Interviewer: The target is an actinomycete protein of peptidase inhibitor family I36: MAATLAFAATPALASSGVKVSGWYDSCNGSSSPGCLYYSPNGTGGIYVSNKYISNLSGEEFVYGAGDGLPVRNNAASIGNNTTNCGSTTWVNINAGGDWNWTPSGRGGNLTSPGLRNNEASFDPKASCS

The starting binder is a nanobody: QVQLAETGGGLVQPGGARTLSCAASESISSFVAMGWYRQAPGKPRELVAEISRDDSTIYGDSLKGRFTISRDNAANTVNLQMNNLAPEDTALYYCNAIRLLSRGGYEYWGQGTQVTVSS

Predicted structure:
């Protein structure tokens, strides 16, 4: 059963990532370290988190466009409200597949191929220094 | 150990020009993006300009089109051309570089070079 030793099809150097940036962001003044926005440019409904979320299906945007809609596969922009961590979303649950990375204190539109409205997990503090 | 070294700062007259240069201890092609930030006393650090590996650029909102970022692969530097300088441009200017790895990214910062525009 040689096939049972195979891990995900992604090579050992792993999932592809893209850097996201575009503005300084404070997650609408929230104390939470990270956020996802329903609309581009850090606008619309917001979802904030202080922890890793392995499956965004159970999370909802609040306040503004998209209020009450699930976050999974509906985020158009991201905010990183940390001083020392990168924030990451993944296209699959459990931090799987392709990802974006947003440097501390910045936000940006999720416009790279496969990233907008295609996020399933989120870690506002995915990589800290 | 990545090190970034800024040069080109100093005193400049209003309306003047200046070029900042950031030299890296590793090939600048190894970073997905490099850029310049600045911080004036009592103010938050702000983006000035960023250039990605594919030569796309982003500029901070407050620059009014006066600054240009460029990459010099032969010199292994990223340069910031600043024109029509004003007292509001007085700040400590920092070089920044970003590397992506399999589990996320890392930022590297230089120590900064002071640009002072006499009023």
């Amino acid at each position: 059963m040689a096939a049972t030793l195979a891990f995900a099809a992604t090579p050992a150097l792993a999932s592809s990532g893209v850097k996201v940036s575009g503005w300084y962001d404070s997650c609408n003044g929230s104390s939470s370290p990270g956020c996802l926005y329903y609309s581009p440019n850090g606008t619309g409904g917001i979802y904030v988190s202080n922890k890793y979320i392995s499956n965004l299906s159970g999370e909802e945007f609040v306040y503004g466009a998209g209020d009450g809609l699930p976050v999974r596969n509906n985020a158009a922009s991201i905010g990183n409200n940390t001083t020392n961590c990168g924030s990451t979303t993944w296209v699959n649950i459990n931090a799987g597949g392709d990802w974006n990375w947003t440097p501390s204190g910045r936000g940006g539109n999720l416009t790279s191929p496969g990233l907008r409205n295609n996020e399933a997990s989120f870690d506002p503090k995915a990589s800290c220094s | 150990q990545v090190q970034l070294a800024e040069t080109g700062g100093g005193l400049v007259q209003p309306g003047g020009a200046r070029t900042l240069s950031c030299a890296a201890s590793e090939s600048i092609s190894s970073f997905v993006a490099m850029g310049w930030y600045r911080q004036a006393p009592g103010k938050p650090r702000e983006l000035v300009a960023e250039i990605s590996r594919d030569d796309s650029t982003i500029y901070g909102d407050s620059l009014k089109g006066r600054f240009t970022i460029s990459r010099d692969n032969a010199a292994n530097t990223v340069n910031l051309q600043m024109n029509n300088l004003a007292p509001e441009d007085t700040a400590l200017y920092y070089c920044n570089a970003i590397r992506l790895l399999s589990r996320g990214g890392y930022e590297y910062w230089g120590q900064g070079t002071q640009v002072t525009v006499s009023s």

With each chain numbered sequentially, rather than by an antibody scheme, where do they meet?

Designer: The target's Lys19 lies against the binder's Val32 and Ala33 in CDR1 and forms a salt bridge with Glu50 in CDR2. In CDR3, Ile98 rests on target Lys19, Trp101 and Pro103, Leu100 covers target Val18, Trp99 and Trp101, and Glu107 pairs with target Arg106. Framework Tyr37 meets target Tyr24 and Arg106. All structures and binding effects here are computed, not measured, and may be mistaken.

Interviewer: What does Leu100Ile + Leu101Phe + Ser102Tyr do in CDR3?

Designer: The predicted effect is strongly negative. Leu100 provides hydrophobic packing, while its two neighbours only graze the target. The mutant has no reliable placement, and the blame cannot be divided among its mutations.

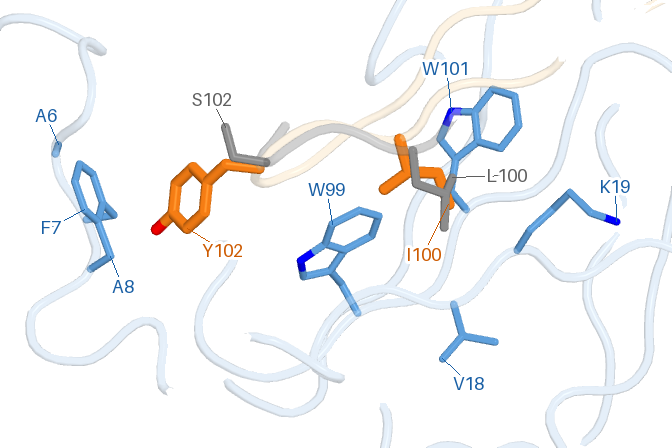
Leu100Ile and Ser102Tyr, with old side chains gray, new ones orange, and target residues including Val18, Trp99 and Trp101 blue. Each close-up shows one of several predicted models, with close polar atoms joined by dashes; the text follows the consensus of the predictions, so the two can differ.

Interviewer: And Ser102Arg alone?

Designer: Strongly negative in the prediction. The serine brushes target Ser15 and Trp99, and with arginine no convincing complex emerges. A long, charged side chain may suit this loop arrangement poorly.

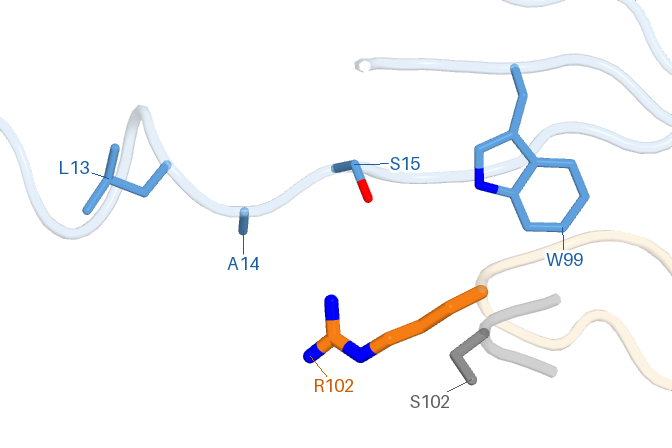
Ser102Arg with target Leu13, Ala14, Ser15 and Trp99.

Interviewer: What about Ser102Asn?

Designer: Its predicted effect is negative, though less severe. Asparagine is closer to serine in size and polarity, which may soften the cost, but the binder's position is still uncertain.

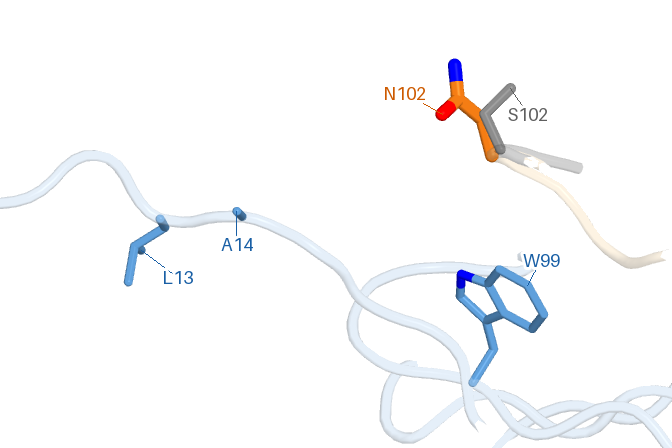
Ser102Asn with target Leu13, Ala14 and Trp99.

Interviewer: How does Gly105Asp fare, further along CDR3?

Designer: It has a large negative predicted effect. The glycine's backbone hydrogen-bonds to target Ser127, whereas the mutant finds no dependable fit. The loop may need glycine's flexibility or small size.

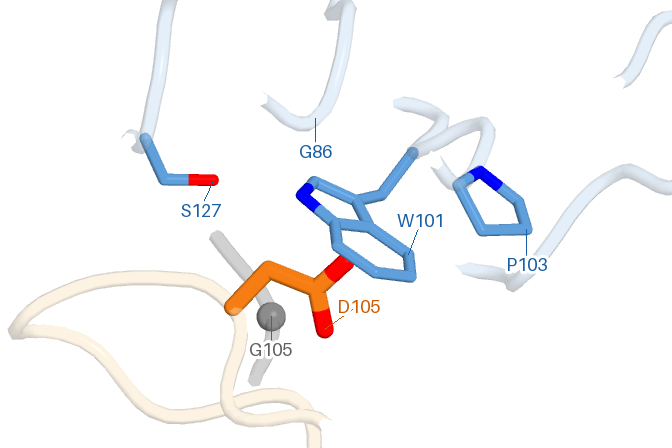
Gly105Asp overlaid on the baseline pose, with target Gly86, Trp101, Pro103 and Ser127.

Interviewer: And Gly104Trp next door?

Designer: The prediction is strongly negative. Gly104 lightly touches target Trp99 and Trp101. Tryptophans can pack well together, but this mutant cannot be placed reliably, perhaps because the loop cannot accommodate the ring.

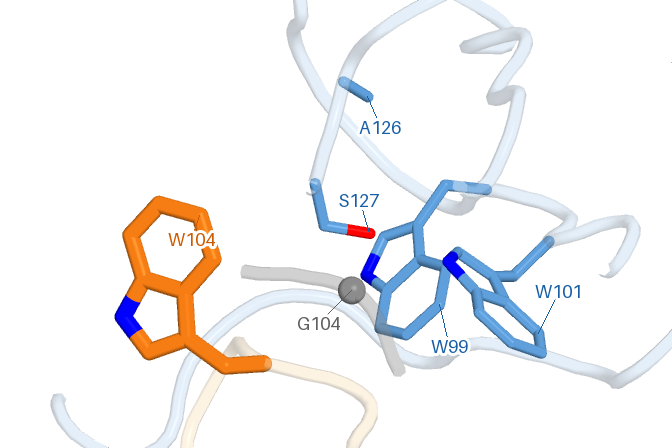
Gly104Trp overlaid on the baseline pose, with target Trp99, Trp101, Ala126 and Ser127.

Interviewer: What happens with Ile58Asn + Ile98Val + Gly105Ser?

Designer: The computed effect is strongly negative, so the starting design remains the baseline. Ile58 in CDR2 only skims target Ser21, while Ile98 supplies packing and Gly105 a backbone hydrogen bond. The mutant's contacts are uncertain. Replacing the glycine is a plausible cause, but is not isolated here.

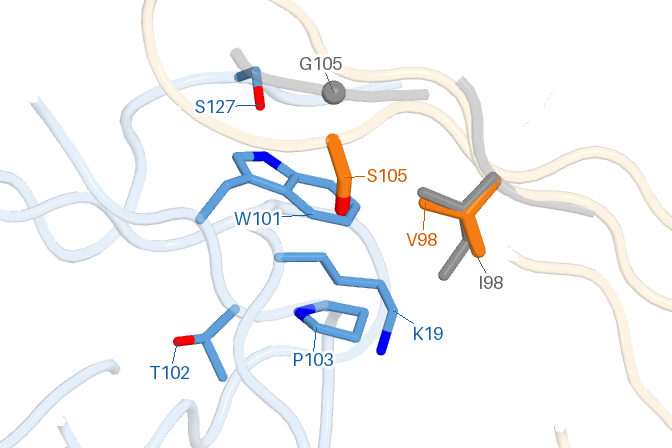
Ile98Val and Gly105Ser overlaid on the baseline pose, with target Lys19, Trp101, Pro103 and Ser127.

Interviewer: What about Ile98Ala?

Designer: The predicted effect is positive, and this becomes the baseline. Alanine still meets target Lys19 and Trp101 but leaves Pro103, and the binder shifts. Its Arg45 now rests on target Tyr24 and its Leu47 on Gly22, while its Asn96 hydrogen-bonds to Lys19. Gly105 loses its bond to target Ser127. The smaller side chain seems to let the nanobody settle differently.

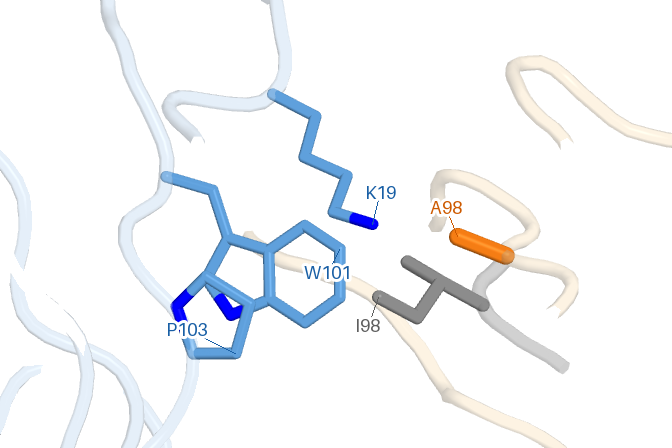
Ile98Ala with target Lys19, Trp101 and Pro103.

Interviewer: And Leu101Thr on that baseline?

Designer: Positive in the prediction, and it is carried forward. Both leucine and the smaller, more polar threonine merely graze target Trp99, so the contacts do not explain the gain.

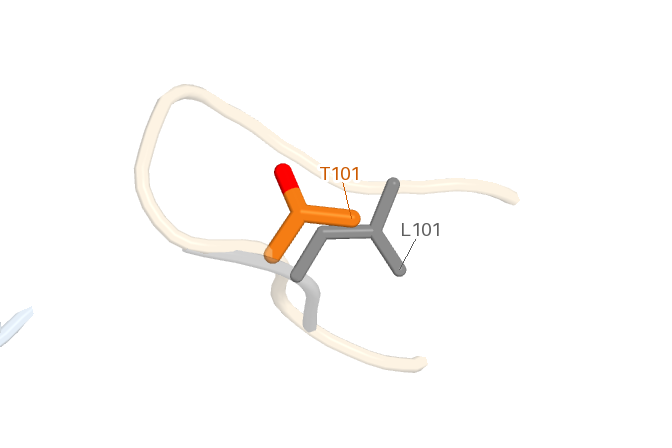
Leu101Thr, with no target residue near enough to draw.

Interviewer: How about Glu50Tyr + Gly104Trp + Tyr106Ile?

Designer: That has a strongly negative predicted effect, with no trustworthy docking. Glu50 pairs with target Lys19 and hydrogen-bonds to Ser21, while Gly104 and Tyr106 in CDR3 make only light contact. Losing the acid may matter, but Gly104Trp was already unfavorable alone.

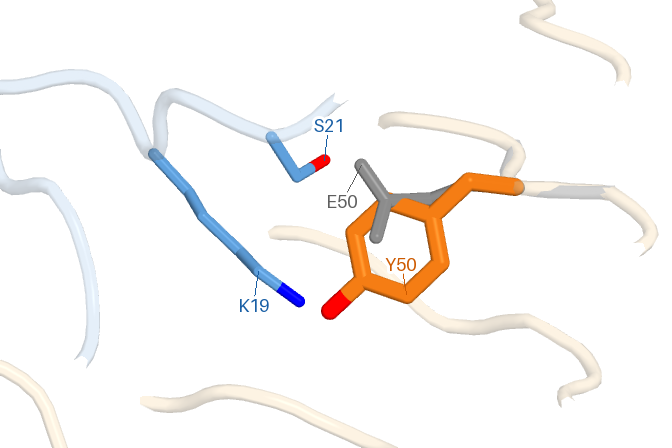
Glu50Tyr overlaid on the baseline pose, with target Lys19 and Ser21.

Interviewer: And Gly105Leu + Tyr106Phe + Glu107Val?

Designer: The modelled effect is strongly negative, and the complex is unresolved. In the baseline, Glu107 forms salt bridges with target Lys19 and Arg106, which valine cannot do. The other two residues only brush the target, though losing the glycine could also contribute.

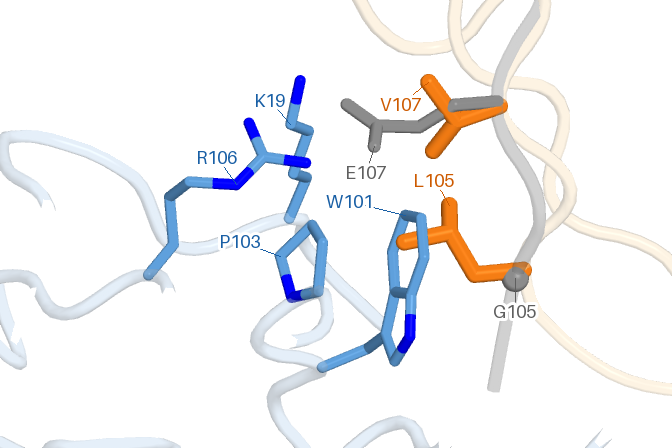
Glu107Val and Gly105Leu overlaid on the baseline pose, with target Lys19, Trp101, Pro103 and Arg106.

Interviewer: What does Ala33Asp + Ala98Thr + Tyr106Leu do?

Designer: Its predicted effect is positive, and all three enter the baseline. Where Tyr106 grazed target Trp101, leucine lies against Ser127, Cys128 and Ser129. Position 98 trades target Lys19 for Trp101, and position 33 goes from brushing Lys19 to no lasting contact.

Elsewhere, binder Thr101 gains a hydrogen bond to target Ser127, and binder Arg103 reaches Thr88 and Trp90. Framework Tyr37 and Leu47 lose their contacts. The grip appears to move toward CDR3, but no single mutation can take the credit.

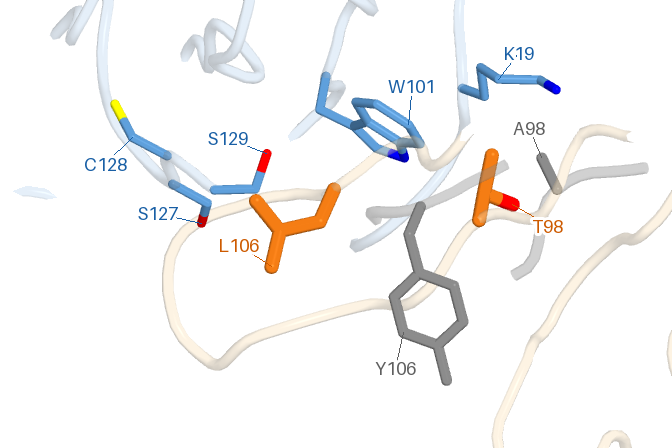
Tyr106Leu and Ala98Thr with target Lys19, Trp101, Ser127, Cys128 and Ser129.

Interviewer: How does Ser102Arg fare in this setting?

Designer: The prediction is negative. Serine now has no consistent partner, and arginine adds only a glancing touch on target Trp99. That does not explain the loss, which may involve loop shape.

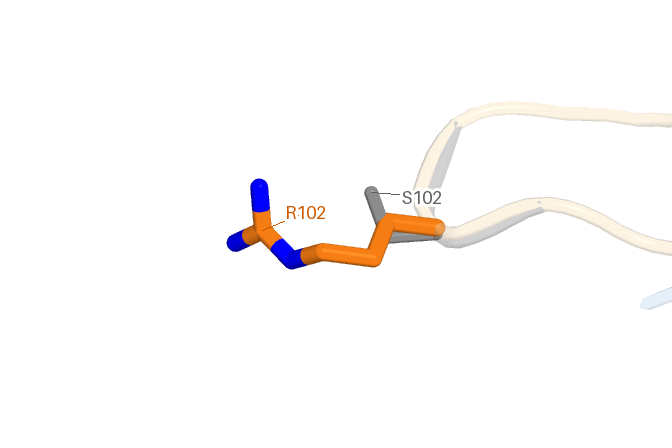
Ser102Arg, with no target residue within drawing range.

Interviewer: And its neighbour, Arg103Ala?

Designer: A large negative effect is predicted. The arginine pairs with target Asp123, lies against Trp90 and Ala126, and hydrogen-bonds through its backbone to Thr88. Alanine only skims Trp99. Binder Thr101 and Leu106 also lose contacts, and new ones to target Lys19 and Trp99 do not compensate. Arginine's length and charge probably suit this patch, where an acid sits near an aromatic ring.

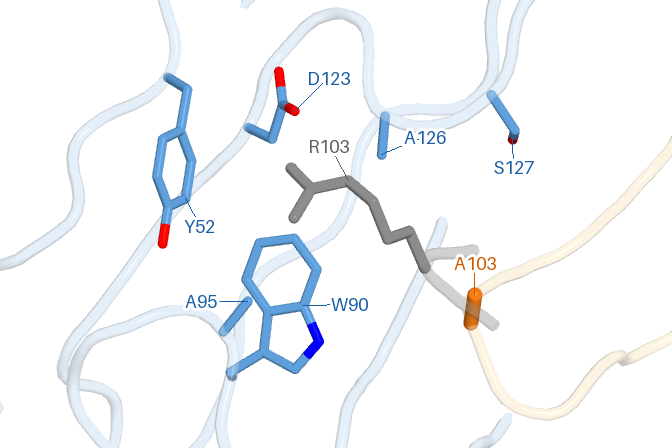
Arg103Ala with target Tyr52, Trp90, Asp123 and Ala126.

Interviewer: What about Glu107Pro?

Designer: Here the predicted effect is negative. Glutamate rests on target Pro103 and pairs with Arg106. Proline instead meets Asn84 and Cys85, with a backbone hydrogen bond to Ser129. Other contacts appear too, including binder Asp33 with target Lys19, but they apparently do not offset the lost charge pair or the stiffer backbone.

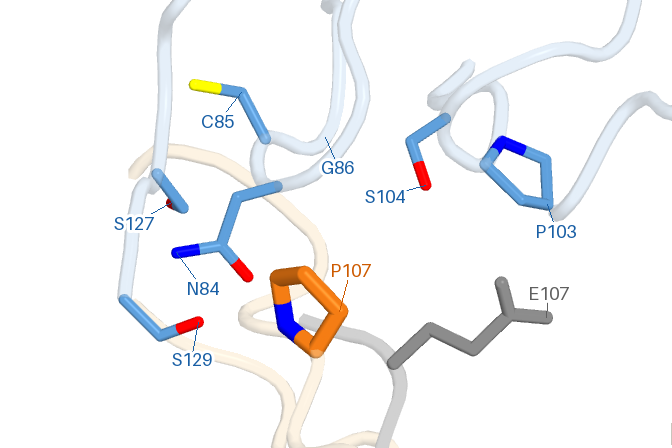
Glu107Pro with target Asn84, Cys85, Pro103 and Ser129.

Interviewer: And Arg53Gln in CDR2?

Designer: It comes out strongly negative in the prediction. Neither residue holds a steady contact with the target, so the cause is unclear. Elsewhere, binder Thr101, Arg103 and Leu106 let go of target Ser127, Ala126 and Cys128 respectively, while binder Asp33, Leu100 and Gly105 gain contacts. This suggests an indirect influence on how CDR3 sits.

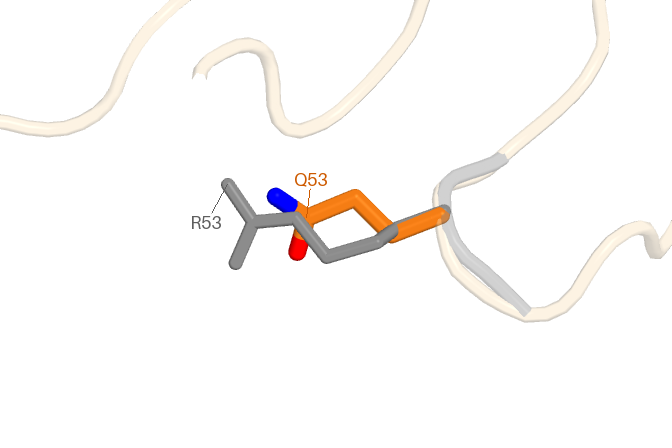
Arg53Gln, with the baseline overlaid on the mutant's pose and no target residue near enough to draw.

Interviewer: Which design is best overall?

Designer: Ala33Asp + Ile98Thr + Leu101Thr + Tyr106Leu. Relative to the start, the predicted effect is strongly positive, though confidence in the modelled interface is only moderate. Its sequence is: QVQLAETGGGLVQPGGARTLSCAASESISSFVDMGWYRQAPGKPRELVAEISRDDSTIYGDSLKGRFTISRDNAANTVNLQMNNLAPEDTALYYCNATRLTSRGGLEYWGQGTQVTVSS

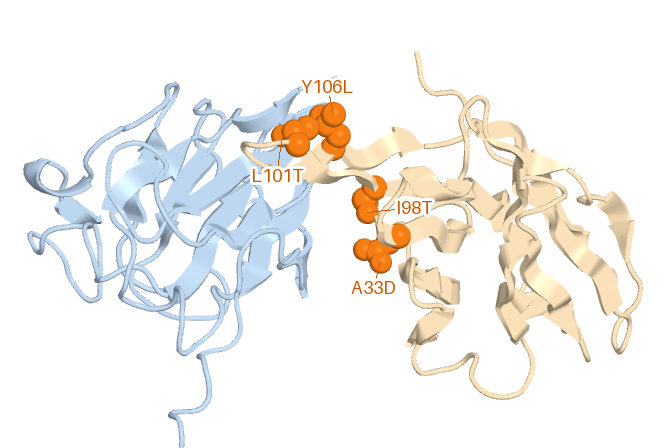
The final complex, with the target pale blue, the binder pale orange and the side chains that differ from the start as orange spheres.

Interviewer: So what does this target want from a binder?

Designer: The predictions favor complementary charges: binder Glu50 against target Lys19, Arg103 against Asp123, and Glu107 against Arg106, with Arg103 also covering target Trp90. They favor a compact residue at binder position 98 and leucine at 100, both against target Trp101. Polar Thr101 and aliphatic Leu106 hold the target's C-terminal end. Support for Glu50, Thr98, Leu100 and Leu106 comes only from contacts and combined mutations.

They also favor keeping the binder's Arg53, Ser102, Gly104 and Gly105, although these touch the target little or not at all. They disfavor larger side chains at 102, 104 and 105, and removing the charge at 53, 103 or 107.